Substitutions in an antibody Fv against DnaJ

The starting design is an antibody Fv modelled against the chaperone protein DnaJ from Cyanophyceae, where it sits mainly on β-strands. All structures and binding outcomes here are computed predictions, and none comes from an assay.

Target sequence, possibly a single domain: MFTRDKMNILSEITISYLQAILGCTVAVDTVDGEQELSIPAGTQPNTILTLENLGVPKLGNDAIRGDHLITVKVDIPTRINAEERDLLEKLAHIKGQSHGKGGLEGFLGSLFHK

Starting design: VH: EVQLVESGGGLIQPGGSLRLSCAASGFTFSKYAMSWVRQAPGKGLEWVSVILVLGKTNYADSVKGRFTISRDNSKNTLYLQMSSLRAEDTAVYYCARGDKGREDYWGQGTMVTVSS VL: DIQMTQSPFTLSASVGDRVTITCRASQSVFGYLNWYQQKPGKAPKLLIYAASNLQSGVPSRFSGSESGTDFTLTISSLQPEDFATYYCQQRHFIPSTFGQGTKVEIK

Here is the predicted structure of the unmutated complex.
Amino acid sequence: MFTRDKMNILSEITISYLQAILGCTVAVDTVDGEQELSIPAGTQPNTILTLENLGVPKLGNDAIRGDHLITVKVDIPTRINAEERDLLEKLAHIKGQSHGKGGLEGFLGSLFHK
Amino acid sequence: EVQLVESGGGLIQPGGSLRLSCAASGFTFSKYAMSWVRQAPGKGLEWVSVILVLGKTNYADSVKGRFTISRDNSKNTLYLQMSSLRAEDTAVYYCARGDKGREDYWGQGTMVTVSS
Amino acid sequence: DIQMTQSPFTLSASVGDRVTITCRASQSVFGYLNWYQQKPGKAPKLLIYAASNLQSGVPSRFSGSESGTDFTLTISSLQPEDFATYYCQQRHFIPSTFGQGTKVEIK
């Protein structure tokens, strides 16, 4: 779905939190057909990635164009299976014990008990 | 009417090379992504490769380094250059037009048989 | 690669039956899921794109739905021309992947 802001085309894509951390490659629609968008590892939620010169052509001069701006949305799952939980808990432990006692334990509890 | 016609299939020995062609008509070829999808006898569909509108290409891991997708927009033709062919490459090869996240038109396929 | 697992592999049905085929993605594909029909000796034909959108010219007895990573193709009243093999595909994330297929046969 496209919207327009002056000469720019705006759209969104959604990727998983793991795809945001690890990177991925996505086929995206543009007004000039399908293009490839590389999502770098470590992409932050709501990052705007640019397909240069794939926006709206200037009236009377097709050589001058705006850009296609793509906002990256990141999905955080609300449900995970036991295997996923175990792996995430191991990772959380590696990254800090203080998270496991107060912050992380409370965070995980609220995700799965609400 | 959109038409896609594959050609260039045949029998070839392992290690050989073959070039498939897909002649397109009925649409503005240069404005669409194009894909190759194959189907081994009695098996399911397997995505092989894509070439996007601005020429970026991608491949299934099983064919990377051995197959090259290309297009000639002046001739409305898609190509698949296959080399170092193996028995597991035996399949019907379809070309398909890519649009908005889907393969909306397909050719009837060309058979490639890799056998001693 | 995103694995697409279809079930059942084969189902037997009669004309007029309601038929349901499922496809599970190994990770979230966020609705970027297509369904194709293939008859013996013929090319695949697109039926459903983006999980639930009916391709132009496809009869309204076909429908698609999704729940998380589970996708369903439904034929509300099976017709003689619907005996075929059906494939799901995710095409949005590269590389694209297909399910192994579901063959719908005459009971």
């Amino acid at each position: 779905m496209f919207t327009r802001d002056k000469m720019n085309i705006l759209s969104e894509i959604t990727i998983s939190y793991l795809q945001a951390i690890l990177g991925c490659t996505v086929a995206v629609d543009t007004v000039d057909g399908e293009q490839e968008l590389s999502i770098p590892a470590g992409t932050q939620p709501n990052t705007i990635l640019t397909l240069e010169n794939l926006g709206v052509p200037k009236l009377g001069n097709d050589a001058i164009r705006g850009d296609h701006l793509i906002t990256v949305k990141v999905d955080i799952p609300t449900r995970i299976n036991a295997e996923e939980r175990d792996l995430l808990e191991k990772l959380a432990h590696i990254k800090g014990q203080s998270h496991g006692k107060g912050g992380l334990e409370g965070f995980l509890g609220s995700l799965f008990h609400k | 009417e959109v038409q896609l016609v594959e050609s260039g299939g045949g029998l070839i020995q392992p290690g050989g090379s073959l070039r498939l062609s897909c002649a397109a008509s009925g649409f503005t070829f240069s404005k669409y992504a194009m894909s190759w999808v194959r189907q081994a006898p009695g098996k399911g569909l397997e995505w092989v490769s894509v070439i996007l509108v601005l020429g970026k290409t991608n491949y299934a891991d099983s064919v990377k380094g051995r197959f090259t997708i290309s297009r000639d927009n002046s001739k409305n033709t898609l190509y698949l250059q296959m080399s170092s062919l193996r028995a597991e490459d035996t399949a019907v090869y379809y070309c398909a037009r890519g649009d908005k996240g889907r393969e909306d038109y397909w050719g009837q396929g060309t058979m490639v048989t890799v056998s001693s | 690669d995103i694995q697409m697992t279809q079930s059942p592999f084969t189902l037997s049905a009669s004309v007029g039956d309601r038929v349901t085929i499922t496809c599970r993605a190994s990770q979230s594909v966020f609705g970027y899921l297509n369904w194709y029909q293939q008859k013996p000796g013929k090319a695949p034909k697109l039926l459903i794109y983006a999980a639930s959108n009916l391709q132009s010219g496809v009869p309204s007895r076909f429908s698609g739905s999704e729940s998380g990573t589970d996708f369903t193709l439904t034929i509300s009243s099976l017709q003689p021309e619907d005996f075929a093999t059906y494939y799901c595909q995710q095409r949005h994330f590269i590389p694209s992947t297909f399910g192994q297929g579901t063959k719908v046969e005459i009971k």

Numbering runs sequentially along each chain. Binder residues are marked heavy or light, and residues with no chain named belong to the target.

Light H92 and light I94 form backbone hydrogen bonds with A27 and T25, light F93 rests against Q19 and V26, and light R91 makes a salt bridge with E34. Light F30 covers T14, I15, S16 and D75. Heavy CDR-H2 lies along G33 to E36, while CDR-H3 reaches D29 and E34. Each variant is made from and compared with the best design so far, the incumbent.

Does heavy K100N improve recognition of the target?

Result: No, predicted recognition worsens. The CDR-H3 lysine lies against D29, whereas the asparagine variant cannot be placed reliably. A long, positive side chain may suit this acidic neighbour.

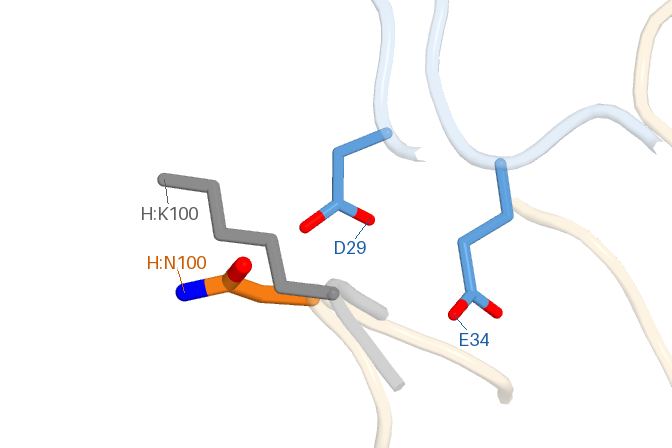
Heavy K100N, with the old side chain gray, the new one orange, and target D29 and E34 blue. In every panel, a dashed line is a polar contact in that particular model; the text follows the consensus of the predictions, so the two can differ.

Is light F93V a help, a hindrance or neither for binding?

Result: A predicted hindrance. Valine only grazes Q19, T25 and V26, suggesting that it is too small to replace this CDR-L3 ring. Light H92 gains a hydrogen bond to Q19 but loses its packing against V26.

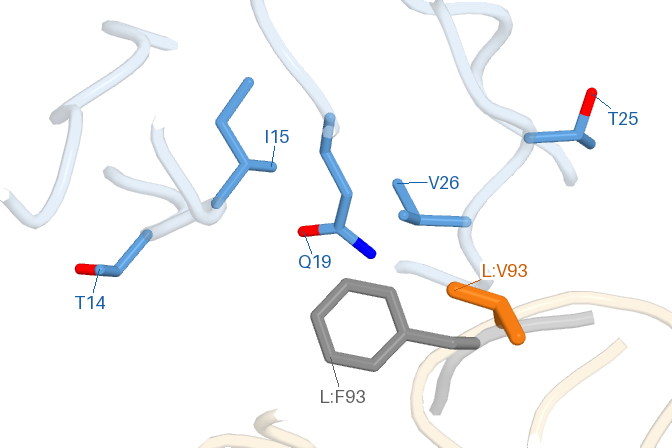
Light F93V with target Q19, T25 and V26.

Would a heavy A33L variant lose grip on the target?

Result: Yes, its grip is expected to loosen. The CDR-H1 alanine just brushes E34, and leucine yields no dependable binding arrangement. Crowding is a possible cause, though no contact demonstrates it.

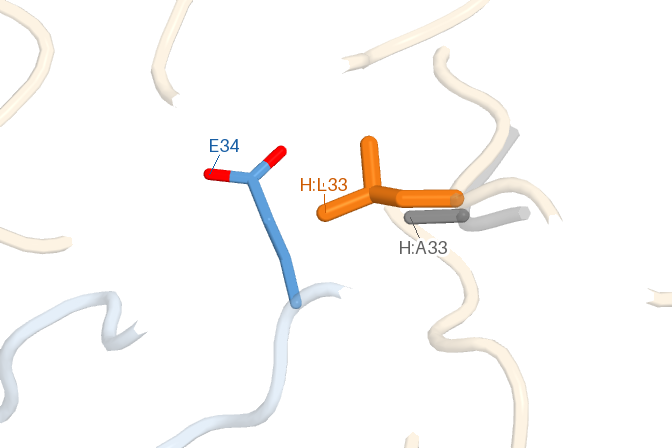
Heavy A33L with target E34.

Does light F93N confer better recognition?

Result: No, modelled recognition declines. Asparagine and light H92 both gain hydrogen bonds to Q19, but the ring's packing against Q19 and V26 is gone. Polar contacts apparently cannot replace that nonpolar surface.

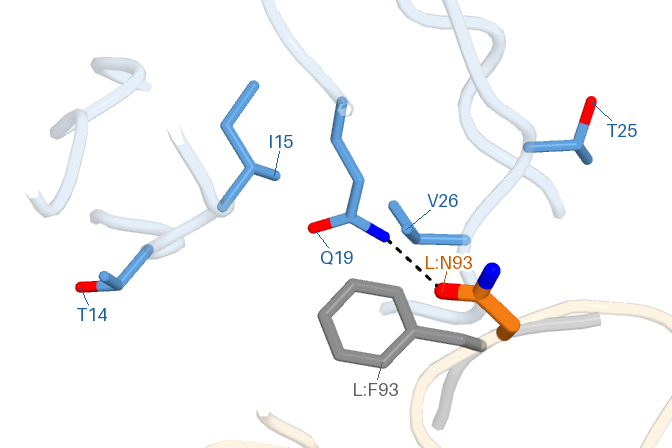
Light F93N with target Q19 and V26.

What is the verdict on light H92K: help, hindrance or neither?

Result: A help in the prediction, and this variant becomes the incumbent. Lysine keeps the CDR-L3 hydrogen bonds to the A27 backbone while giving up histidine's packing against V26. Its charge may suit this generally acidic site, but the contacts do not explain the gain.

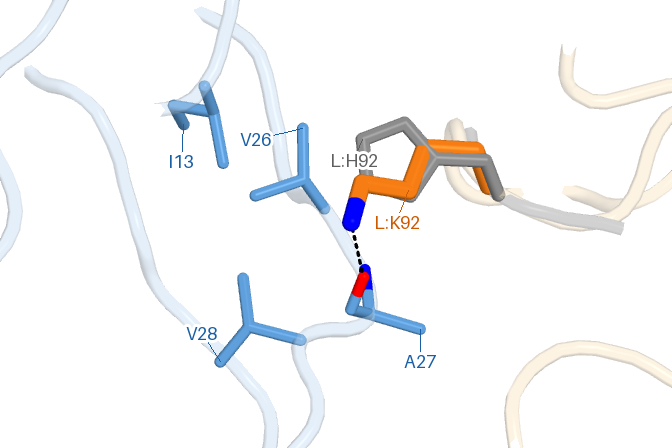
Light H92K with target V26, A27 and V28.

Would heavy V53P loosen the binder's grip?

Result: No, the computed grip tightens, and the substitution is carried forward with light H92K. Proline lies against G33 as valine does, and light K92 picks up contact with V26. Proline's restricted backbone may hold CDR-H2 in a useful shape.

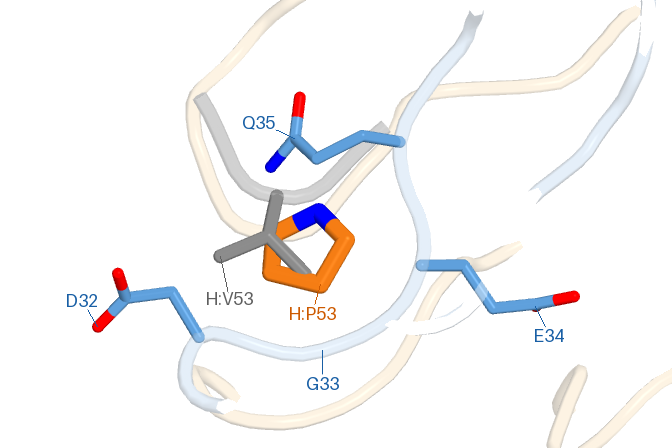
Heavy V53P with target D32, G33 and E34.

Is the target better recognized with light R91Q?

Result: No, predicted recognition is far worse. Neutral glutamine cannot reproduce the salt bridge from CDR-L3 to E34, and the variant has no trustworthy placement. This suggests that the charge pair anchors the interface.

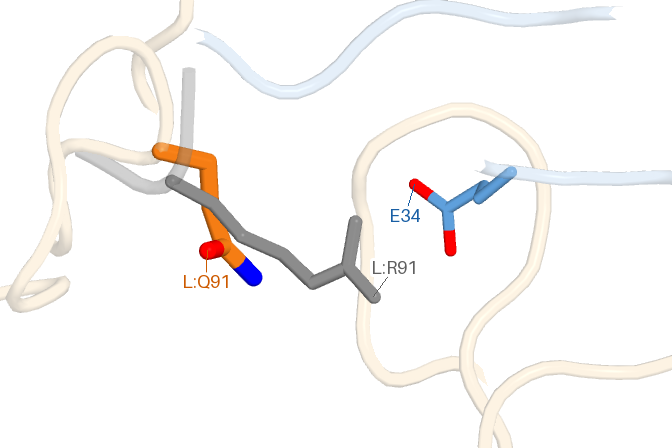
Light R91Q laid onto the earlier design's pose, with target E34.

Does light F93Y help binding, hinder it or do neither?

Result: It hinders modelled binding. Tyrosine contacts Q19, C24 and V26 and hydrogen-bonds to the S16 backbone, while light Q27 bonds to S16 and light K92 to the T14 backbone. However, heavy A33 and heavy L52 lose their packing against E34, as does light K92 against V26. Accommodating the hydroxyl may shift the binder unfavorably.

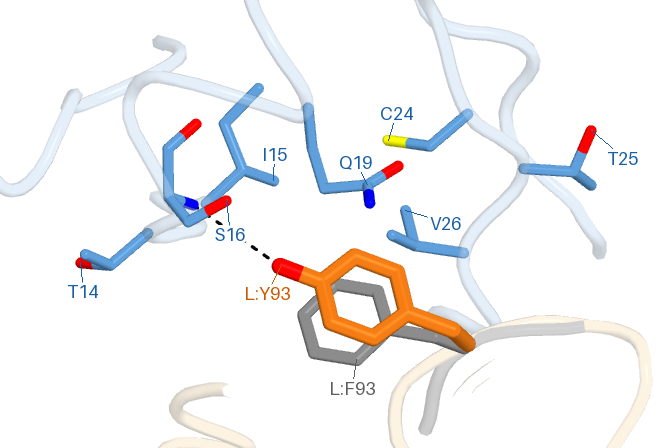
Light F93Y with target S16, Q19, C24 and V26.

If heavy L54H were made, would the binder lose grip?

Result: Yes, a looser grip is predicted. This CDR-H2 leucine nestles against Q35 and target L54, and histidine trades that packing for a hydrogen bond to Q35. Heavy L52 also loses contact with E34, and heavy P53 with G33, so the cost may lie in disturbing the neighbours.

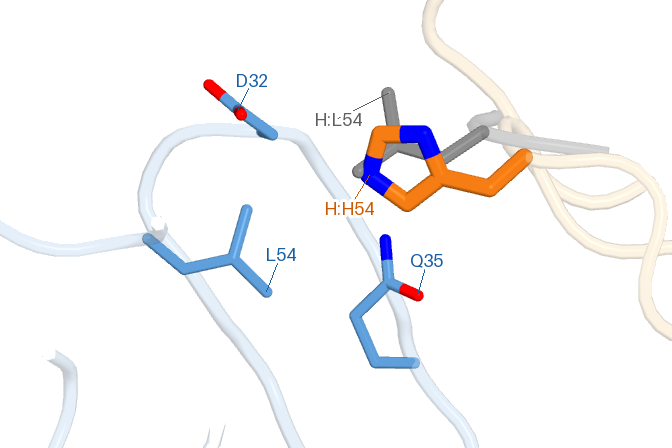
Heavy L54H with target D32, Q35 and L54.

Does heavy L52W improve recognition?

Result: Yes, computed recognition improves, making this variant the incumbent. In CDR-H2, leucine touches E34, Q35 and E36, while tryptophan also reaches A27, and the heavy D99 backbone gains a hydrogen bond to E34. A broad ring spanning both strands seems to outweigh the packing lost between heavy A33 and E34, heavy P53 and G33, and light K92 and V26.

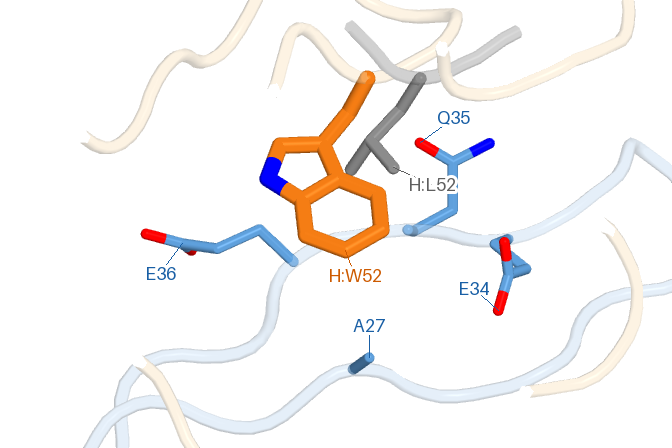
Heavy L52W with target A27, E34, Q35 and E36.

Is light I94Y a help, a hindrance or neither?

Result: Neither, as modelled, so the incumbent stays. Both residues lie against T25 and keep the CDR-L3 backbone hydrogen bond to it, although light K92 regains V26 in the variant. The larger ring finds no new partner.

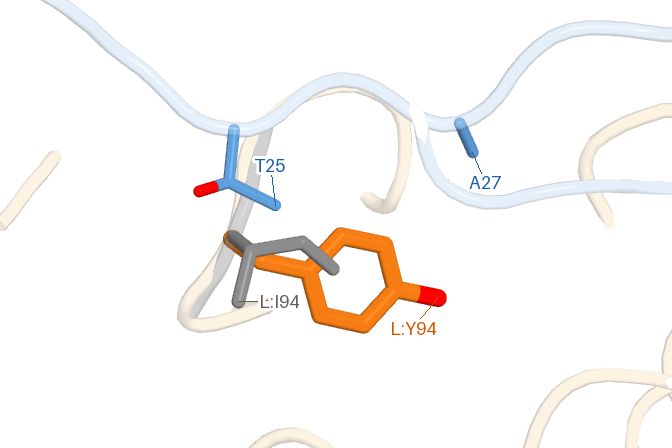
Light I94Y with target T25 and A27.

Would a heavy P53S variant hold the target less firmly?

Result: No, its predicted grip is about the same, and proline remains. Proline by now rests against E34, whereas serine hydrogen-bonds to Q35 and the backbones of D32 and E34. The heavy L54 backbone also bonds to Q35, but heavy K56 loses its salt bridge with E36, so gains and losses may cancel.

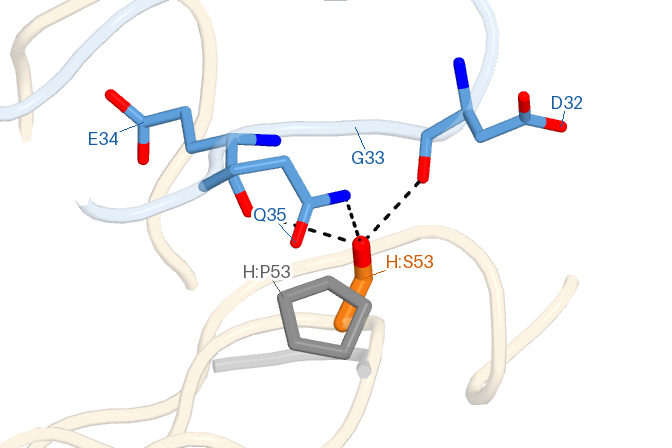
Heavy P53S with target D32, E34 and Q35.

Does light I94L confer improved recognition?

Result: No; modelled recognition is essentially unaffected, and isoleucine stays. Leucine preserves the packing and backbone hydrogen bond with T25. As with tyrosine, the backbone seems to matter more than side-chain shape.

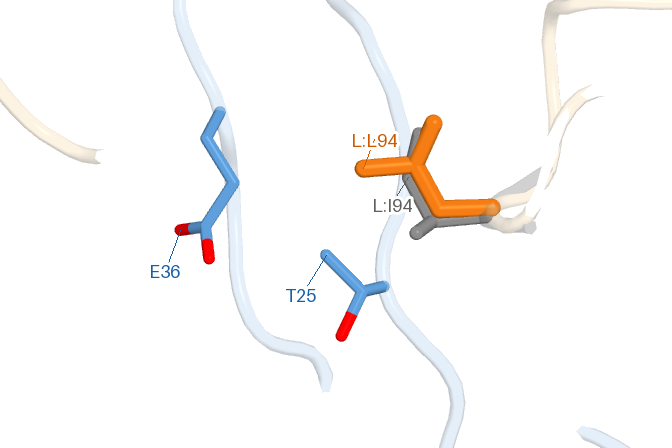
Light I94L with target T25 and E36.

How does heavy L54G count: as a help, a hindrance or neither?

Result: Neither, by prediction, and it is not kept. Glycine scarcely reaches Q35 and gives up target L54, while heavy P53 loses contact with E34. Leucine's packing therefore appears dispensable in this incumbent.

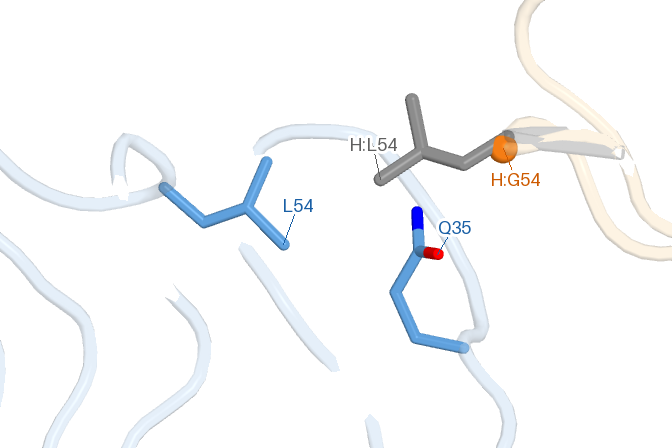
Heavy L54G with target Q35 and L54.

Would heavy G101Q weaken the grip?

Result: No, the expected grip stays level, and glycine is retained. Glutamine keeps the CDR-H3 backbone hydrogen bond to E34, adds side-chain bonds to D29 and E34, and touches A27. The cost of ordering and desolvating a flexible polar side chain may offset these additions.

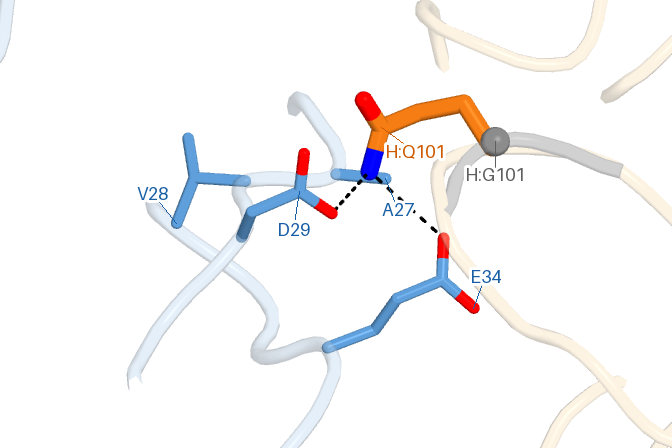
Heavy G101Q with target A27, D29 and E34.

Does light R91L bring better recognition of the target?

Result: No, computed recognition falls sharply. Leucine offers neither charge nor side-chain hydrogen bonds to replace the salt bridge with E34, and no reliable binding arrangement emerges. Nonpolar bulk appears to be no substitute.

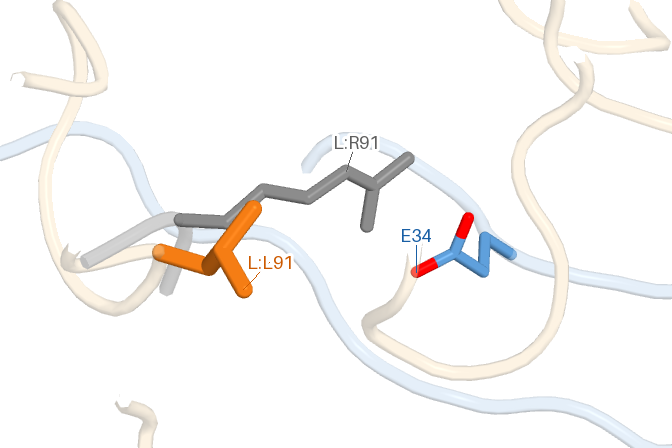
Light R91L laid onto the earlier design's pose, with target E34.

Is heavy L54F helpful, harmful or neither for binding?

Result: Neither, in the model, so leucine stays. Phenylalanine keeps the contacts with Q35 and target L54 and adds D32. Since glycine fares similarly, side-chain size seems to count for little here.

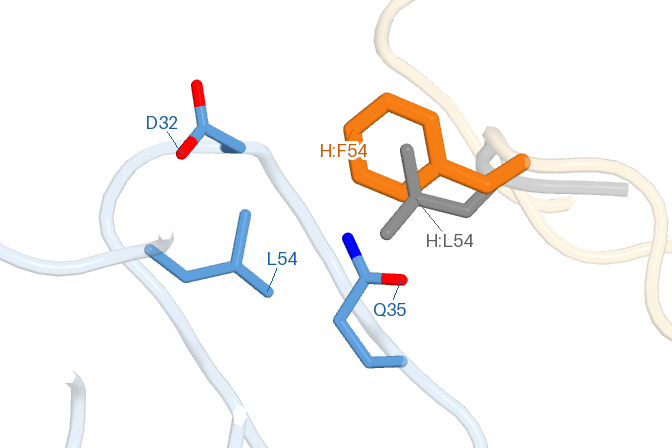
Heavy L54F with target D32, Q35 and L54.

If light R91T were made, would the grip slacken?

Result: Yes, the predicted grip loosens greatly. Threonine loses the E34 salt bridge and only skims A27. Light F30 lets go of S16, and light K92 loses packing and a hydrogen bond at A27. New contacts from light K92 to T14, light F93 to C24 and light I94 to V26 apparently cannot make up for the missing charge pair.

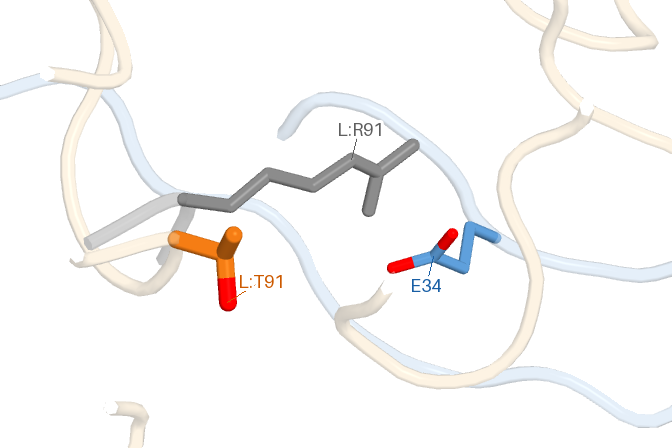
Light R91T with target E34.

The best design overall combines light H92K with heavy L52W/V53P. It is predicted to bind far better than the starting design, and its interface is modelled with confidence.

Final design: VH: EVQLVESGGGLIQPGGSLRLSCAASGFTFSKYAMSWVRQAPGKGLEWVSVIWPLGKTNYADSVKGRFTISRDNSKNTLYLQMSSLRAEDTAVYYCARGDKGREDYWGQGTMVTVSS VL: DIQMTQSPFTLSASVGDRVTITCRASQSVFGYLNWYQQKPGKAPKLLIYAASNLQSGVPSRFSGSESGTDFTLTISSLQPEDFATYYCQQRKFIPSTFGQGTKVEIK

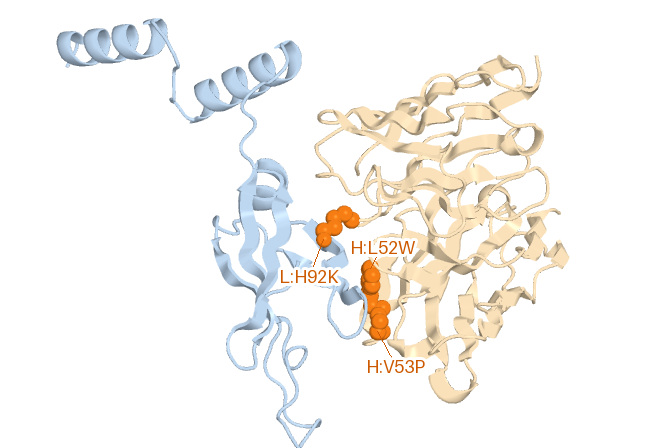
The final complex, with the target pale blue, the binder pale orange, and side chains that differ from the start as orange spheres.

Above all, the predictions favor arginine at light 91, paired with target E34, since glutamine, leucine and threonine are all far worse. They also favor phenylalanine at light 93 against Q19 and V26, lysine at light 92 beside A27, and tryptophan at heavy 52 spanning A27 and E34 to E36. Heavy 53 does better with proline than valine, and serine is comparable once the tryptophan is present. The final interface also includes light F30 packing and salt bridges from heavy K31 to D32 and heavy K56 to E36, although no substitution tests those positions.

Light 94 accepts leucine or tyrosine with its backbone pairing intact, heavy 54 accepts glycine or phenylalanine, and heavy 101 accepts glutamine, all without predicted gain. The predictions argue against shrinking or adding polarity to light F93, and against leucine at heavy 33, histidine at heavy 54 and asparagine at heavy 100. Extra hydrogen bonds alone do not reliably improve modelled binding, particularly when they displace existing packing or a salt bridge.